A binder for this site on a SnoaL-like domain-containing protein from Gammaproteobacteria has to cover a stretch of β-strands where oily and aromatic side chains lie among polar ones. It must shield the former from water without stranding the latter. No assay stands behind what follows: every structure and binding outcome is a model's prediction.

The target sequence is: MAFTEQEKLTIEIIDKQLDAYNNRDIEAFAATYHDDVEIHAFPGGLQYQGKDELIKRYGAKFSSLVYLNATSLNRIVNGSYLIDKERACSASETPENIETDVVVIASYQVEDGLIKRVCFMRD

The starting design, a 69-residue minibinder, is: QSFYERADGSPEGRKEVIEELEKKAKELKDKSAAFFVEMLKKADDKNFADFLSLVLAALYNMPLKLGAN

Backbone model:
């Protein structure tokens, strides 16, 4: 099925964010987010808000890893919303010794071409 | 009976389901639940069941049913 123009933009910014994530590129990663981005989790609710805190947390994560990969296994796109079922693998010592291998549901809302809200949920 | 059956039964049923879930989200005072309810309110018909599954997981800790189509 064809995506709308809005949905194409939603896909584009989320894929740019995933590419930056997979390259552990904190500058490119942060550039895909609104300054006052909200990061939510279920359970737990609102975890933090603001790009400064996002950079601090993801910057620390990226610096601690030698391998990081998130892959979309299944995706729903609806206007400014995108729901990814993601498999995320990471390693801190050697890339071939995967220490974390999890599946999460990441729900995104894009606003003005940038990620405004994210909610992470266990599958 | 179920939220899914009520929402499929008529446009009025769908509206009532959304209103009930919005009320529940406000009772919980949970911004994450509000996020999912706002998403549900904007769902295309083809995505409504999947988005409802996310709301029910968030509000009632129900199992996810993504991709049931």

The binder meets the target with helices 3 and 4 and nearby loops. Each variant is made from the best design so far, the incumbent, and compared with it.

What does K31L do in helix 3? It ranks lower, and the starting design stays. Both lysine and leucine only graze the target's H40 and L46, so the contacts do not explain the drop. Leucine may simply find too little to bury itself against.

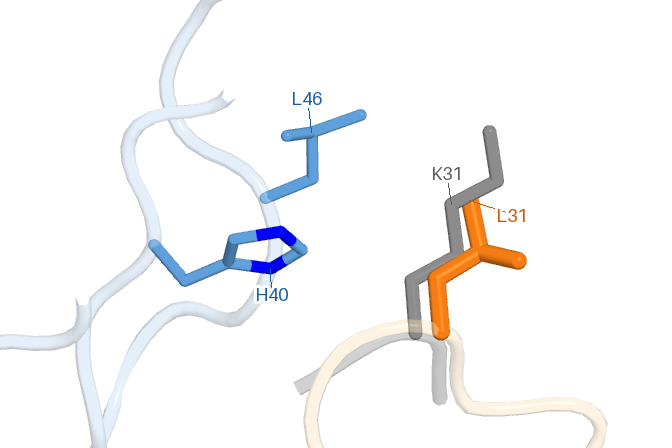
K31L is shown near target H40 and L46, with the old side chain gray, the new one orange and target residues blue. The close-ups each come from a single predicted structure, whose polar contacts are dashed; only those that persist from model to model count as bonds in the text.

How does S32E fare, one position along? It is predicted to diminish binding sharply. The binder's serine lies against the target's H40 and hydrogen-bonds to it, whereas the glutamate variant cannot be placed reliably. A longer, charged side chain probably does not fit so close an approach.

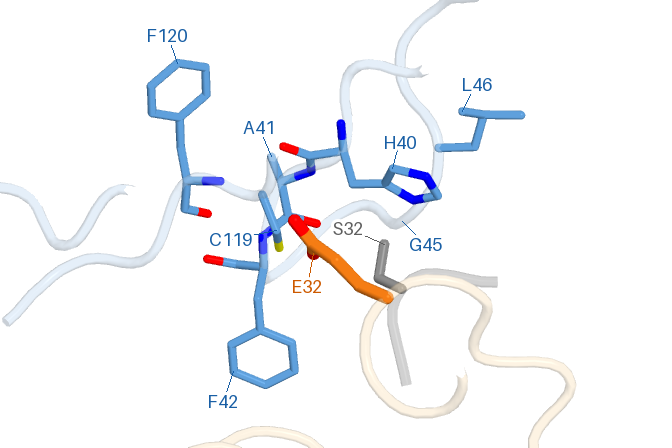
S32E is laid onto the earlier pose, near target H40, F42, L46 and C119.

What happens with L64D, in the loop after helix 4? The modelled interaction gets much weaker. Leucine rests on the target's M121, and with aspartate no dependable binding arrangement emerges. The likely cost is stripping water from a carboxylate beside a nonpolar partner that offers nothing in return.

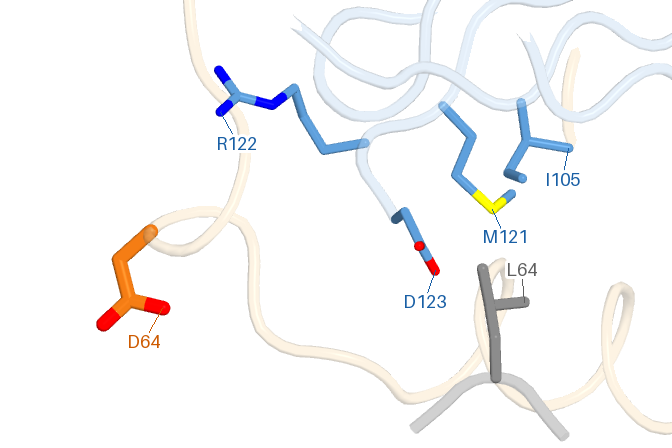
L64D is overlaid on the earlier pose beside target I105 and M121.

What comes of exchanging one ring for another with F35H? This variant ranks far worse. From helix 3, phenylalanine touches the target's Y81, S107, R117 and C119, but histidine leaves the binder's position uncertain. Its smaller, more polar ring seems unable to cover that broad patch.

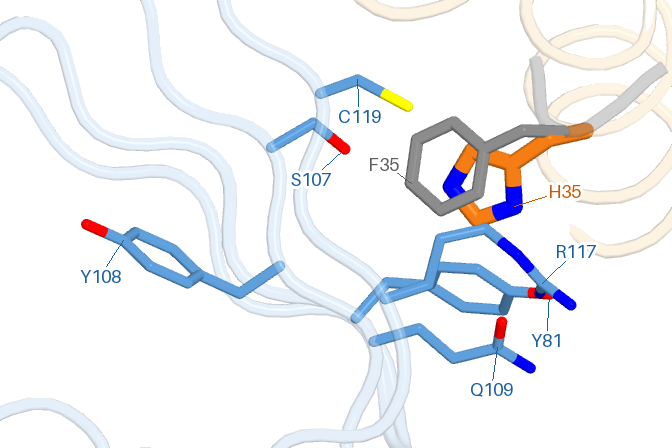
F35H appears with target Y81, S107, R117 and C119.

How does A58V, in helix 4, compare? It ranks higher and becomes the incumbent. Alanine and valine both lean on the target's F42, so the partner is unchanged. Valine's two extra methyl groups plausibly fill the space against the aromatic ring more completely.

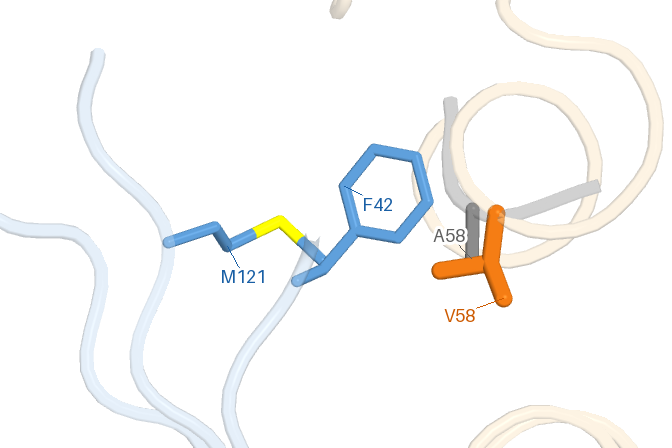
A58V is drawn beside target F42 and M121.

Does the isomer swap L54I matter? It is expected to reduce affinity greatly. Leucine reaches from helix 4 to the target's I83 and M121, while the isoleucine variant has no convincing placement. The two are equal in size and similarly hydrophobic, which points to shape: isoleucine branches next to the backbone and may not settle into the same space.

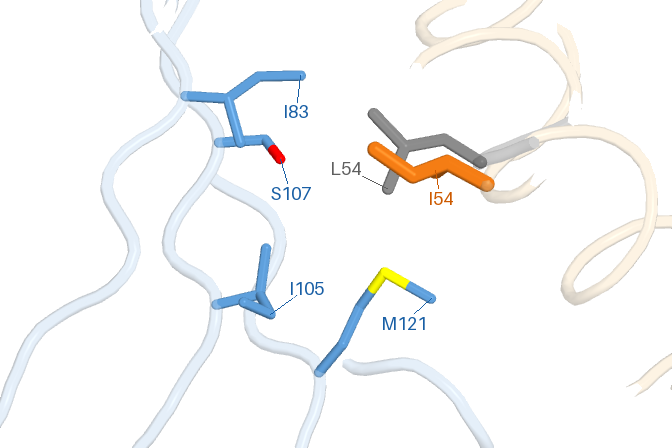
L54I is shown among target I83, I105, S107 and M121.

What is the effect of F35N? Predicted binding falls steeply. Phenylalanine's contacts around the target's Y81, R117 and C119 give way to a complex that cannot be modelled with confidence. Together with the histidine result, the small polar amide suggests that this position needs a large nonpolar surface.

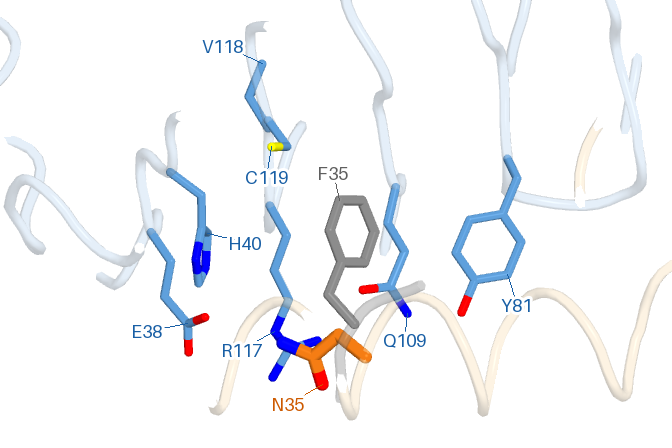
F35N is laid onto the earlier pose, near target Y81, Q109, R117 and C119.

How do D44Q, N47Q and V58Y perform together? They rank far lower. In the incumbent, the backbone of loop residue D44 and helix 4 residue N47 both hydrogen-bond to the target's N78. N47 also touches target I76, and V58 meets target F42. Glutamine removes a negative charge near the target's E7, yet the variant finds no settled position. Longer amides could disturb the bonding, or tyrosine could be too bulky, but no single mutation can be blamed.

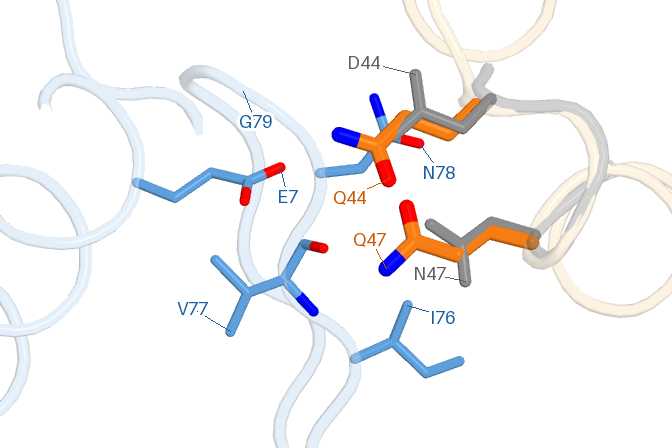
N47Q and D44Q are overlaid on the earlier pose beside target E7, I76 and N78.

What about combining E16K, L64V and K65S? The trio is predicted to boost binding, and all three are carried forward. Binder position 64 stays hydrophobic but changes partner from the target's M121 to I105. Positions 16, in helix 2, and 65, in the loop, have no lasting target contact before or after. The new packing may help, although its share cannot be separated from the two changes in charge.

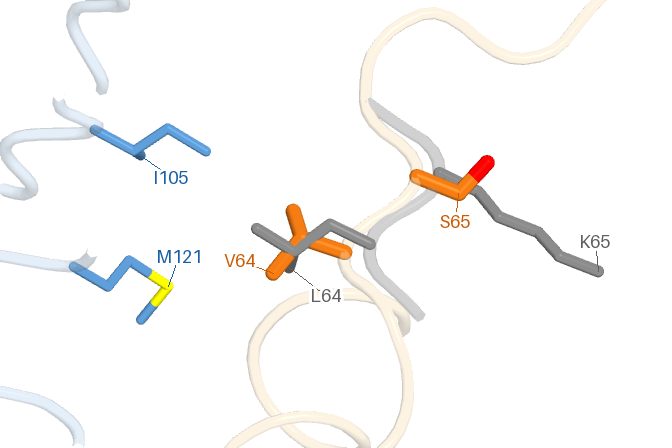
L64V and K65S appear with target I105 and M121.

Where does S32T land? It ranks better and joins the incumbent. Threonine keeps serine's packing and hydrogen bond with the target's H40 and adds a hydrogen bond to the backbone of target L46. Meanwhile the binder's F35 loses touch with target S107. The added methyl may hold the hydroxyl in an orientation that serves both polar partners.

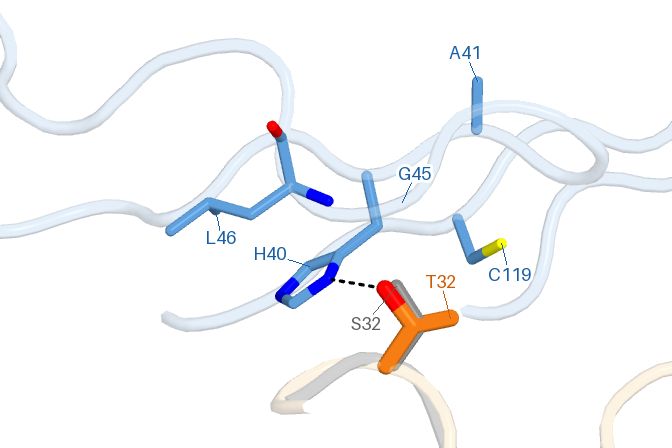
S32T is shown with target H40, G45, L46 and C119.

Does D50E make a difference in helix 4? The ranking is essentially unchanged, so aspartate stays. Either acid lies against the target's I76, suggesting that this spot accepts an extra methylene without making use of it.

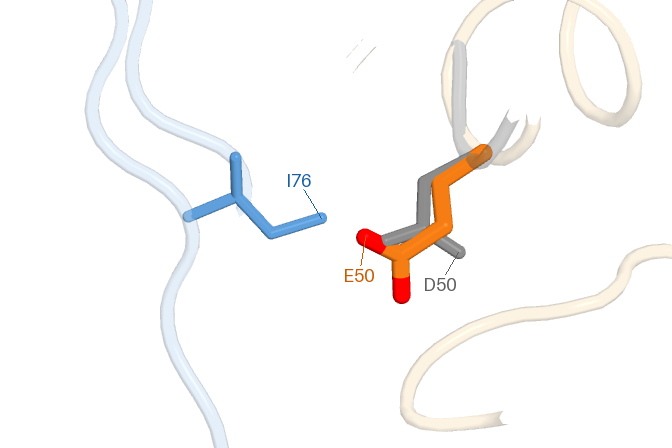
D50E is drawn beside target I76.

What follows from E38Y in helix 3? The modelled interaction becomes far weaker. Glutamate and tyrosine each only brush the target's Y81, so the contacts leave this large loss unexplained. Evidently, even a residue with little target contact can matter to the prediction.

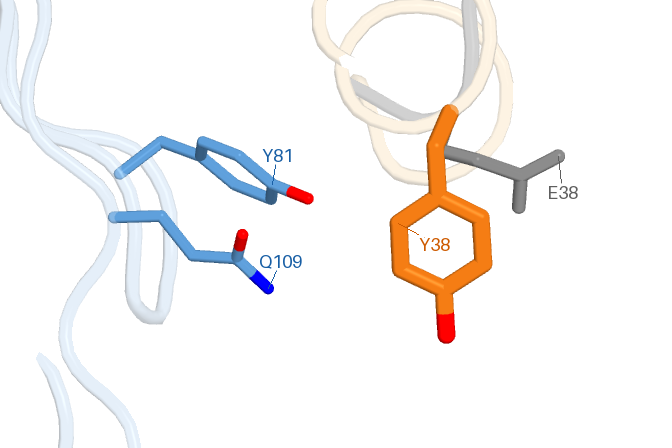
E38Y appears near target Y81 and Q109.

What if V58A restores the original alanine? The reversal ranks worse, and valine is retained. Firm contact with the target's F42 dwindles to a light touch. Elsewhere, binder F35 regains target S107, while binder K42 slips off target Y81. This supports the idea that valine's extra bulk is useful against F42.

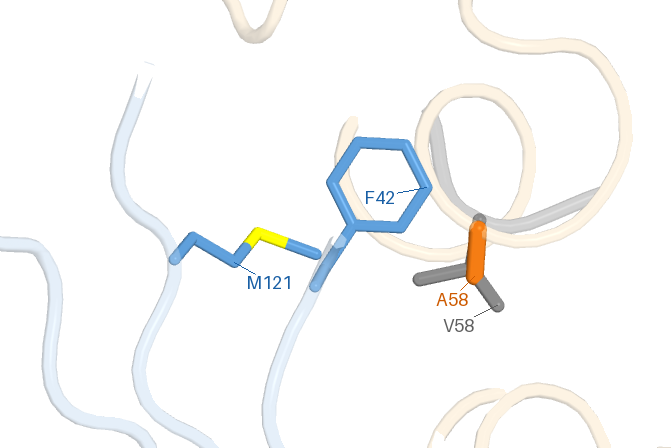
V58A is shown with target F42 and M121.

How does the set T32K, V37I and A68F turn out? It is expected to reduce affinity severely, and the binder sits differently on the target. Position 32 gives up its hydrogen bonds to target H40 and L46 for one to the backbone of target R24. The loop's F68 meets target K56 and R57, where alanine had no regular partner, and position 37 in helix 3 remains without one. Losing threonine is a plausible cause, but this variant does not isolate it.

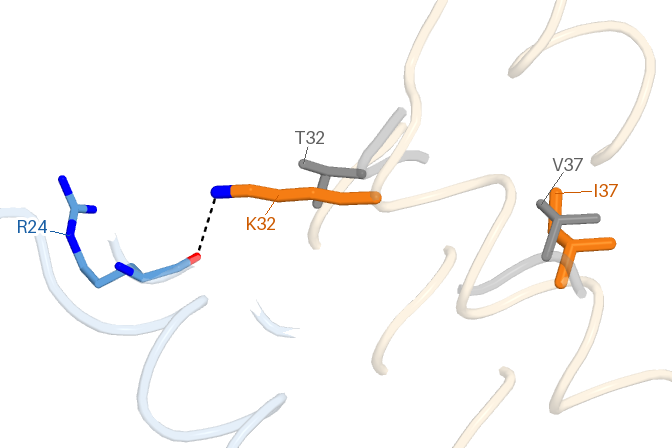
T32K and V37I are shown with target R24, the old binder laid onto the new pose.

What does M39V bring to helix 3? It ranks much lower. Methionine lies against the target's Y81 and I83, and with valine the model cannot dock the binder with any certainty. A short, branched side chain probably lacks the reach to engage both.

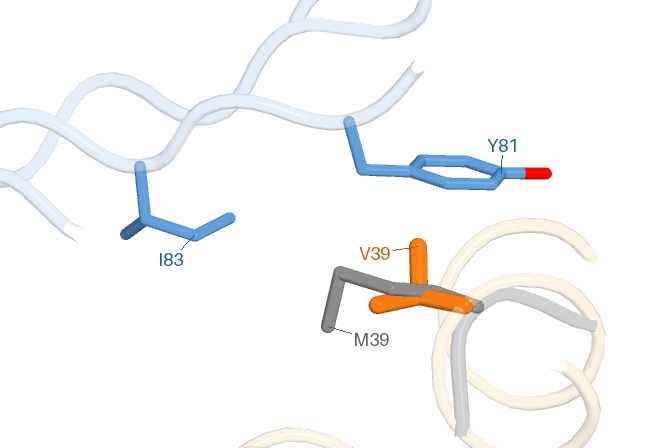
M39V is drawn beside target Y81 and I83.

And M39Y, at the same position? It is predicted to diminish binding heavily. Tyrosine keeps the contacts with target Y81 and I83, adds S107 and hydrogen-bonds to the backbone of target Y108, so the contacts alone do not account for the result. Perhaps a rigid ring fits only with strain where flexible methionine adapts.

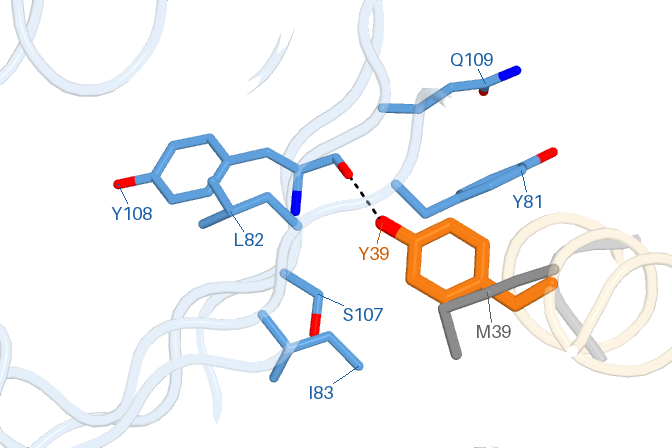
M39Y appears among target Y81, I83, S107 and Y108.

How does the design respond to T32H? Its modelled interaction weakens drastically. Threonine's hydrogen bonds to target H40 and L46 are exchanged for an uncertain placement. Histidine can also form hydrogen bonds, but like glutamate and lysine it is larger, which suggests that space here is tight.

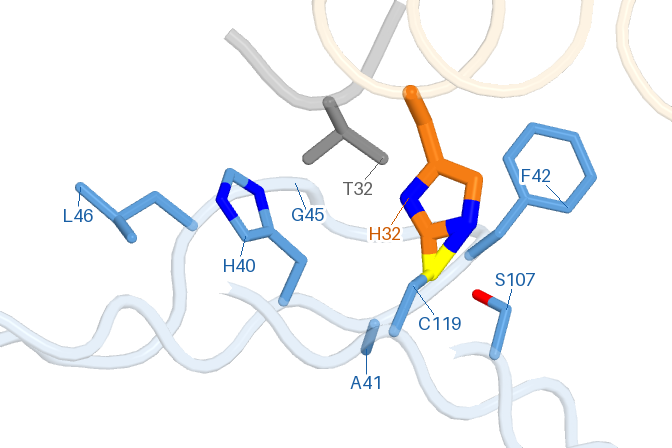
T32H is shown near target H40, F42, L46 and C119.

What results from A43T, V58M and N69S together? The variant ranks lower and is set aside. Methionine keeps the contact with target F42 and also reaches target M121. In the binder's loops, position 43 still only skims target N78, and position 69 has no steady partner either way. Methionine may be too long or mobile here, though the other mutations could contribute.

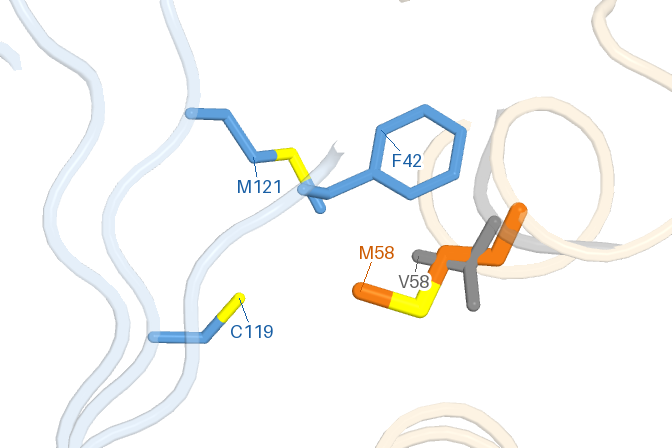
V58M is drawn with target F42, C119 and M121.

The best design overall carries E16K, S32T, A58V, L64V and K65S. It ranks far higher than the start, and its interface is predicted with confidence.

Its sequence is: QSFYERADGSPEGRKKVIEELEKKAKELKDKTAAFFVEMLKKADDKNFADFLSLVLAVLYNMPVSLGAN

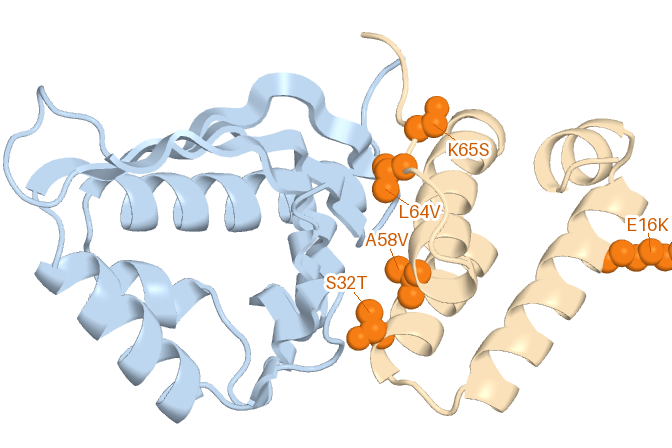
The final complex shows the target in pale blue and the binder in pale orange, with side chains that differ from the start as orange spheres.

The predictions favor a closely fitted hydrophobic face against this target. On binder helix 3, that means phenylalanine at 35 over target Y81, R117 and C119, and flexible methionine at 39 against target Y81 and I83. On helix 4, it means leucine at 54 on target I83 and M121, and compact valine at 58 on target F42. The binder's F36 and F51 complete this face, although neither is varied, while its nonpolar loop residues V64 and L66 cover target I105.

Polar contacts flank that core. Binder position 32 does best with a small hydroxyl side chain, especially threonine, bonding to target H40 and the L46 backbone. Binder K42, D44 and N47 hydrogen-bond to target N78, and position 50 accepts either acid. The predictions argue against large side chains at 32, polar ones at 35, valine or tyrosine at 39, isoleucine at 54 and aspartate at 64. At the lightly touching positions 31 and 38, they prefer the original charged residues to the leucine and tyrosine tried there.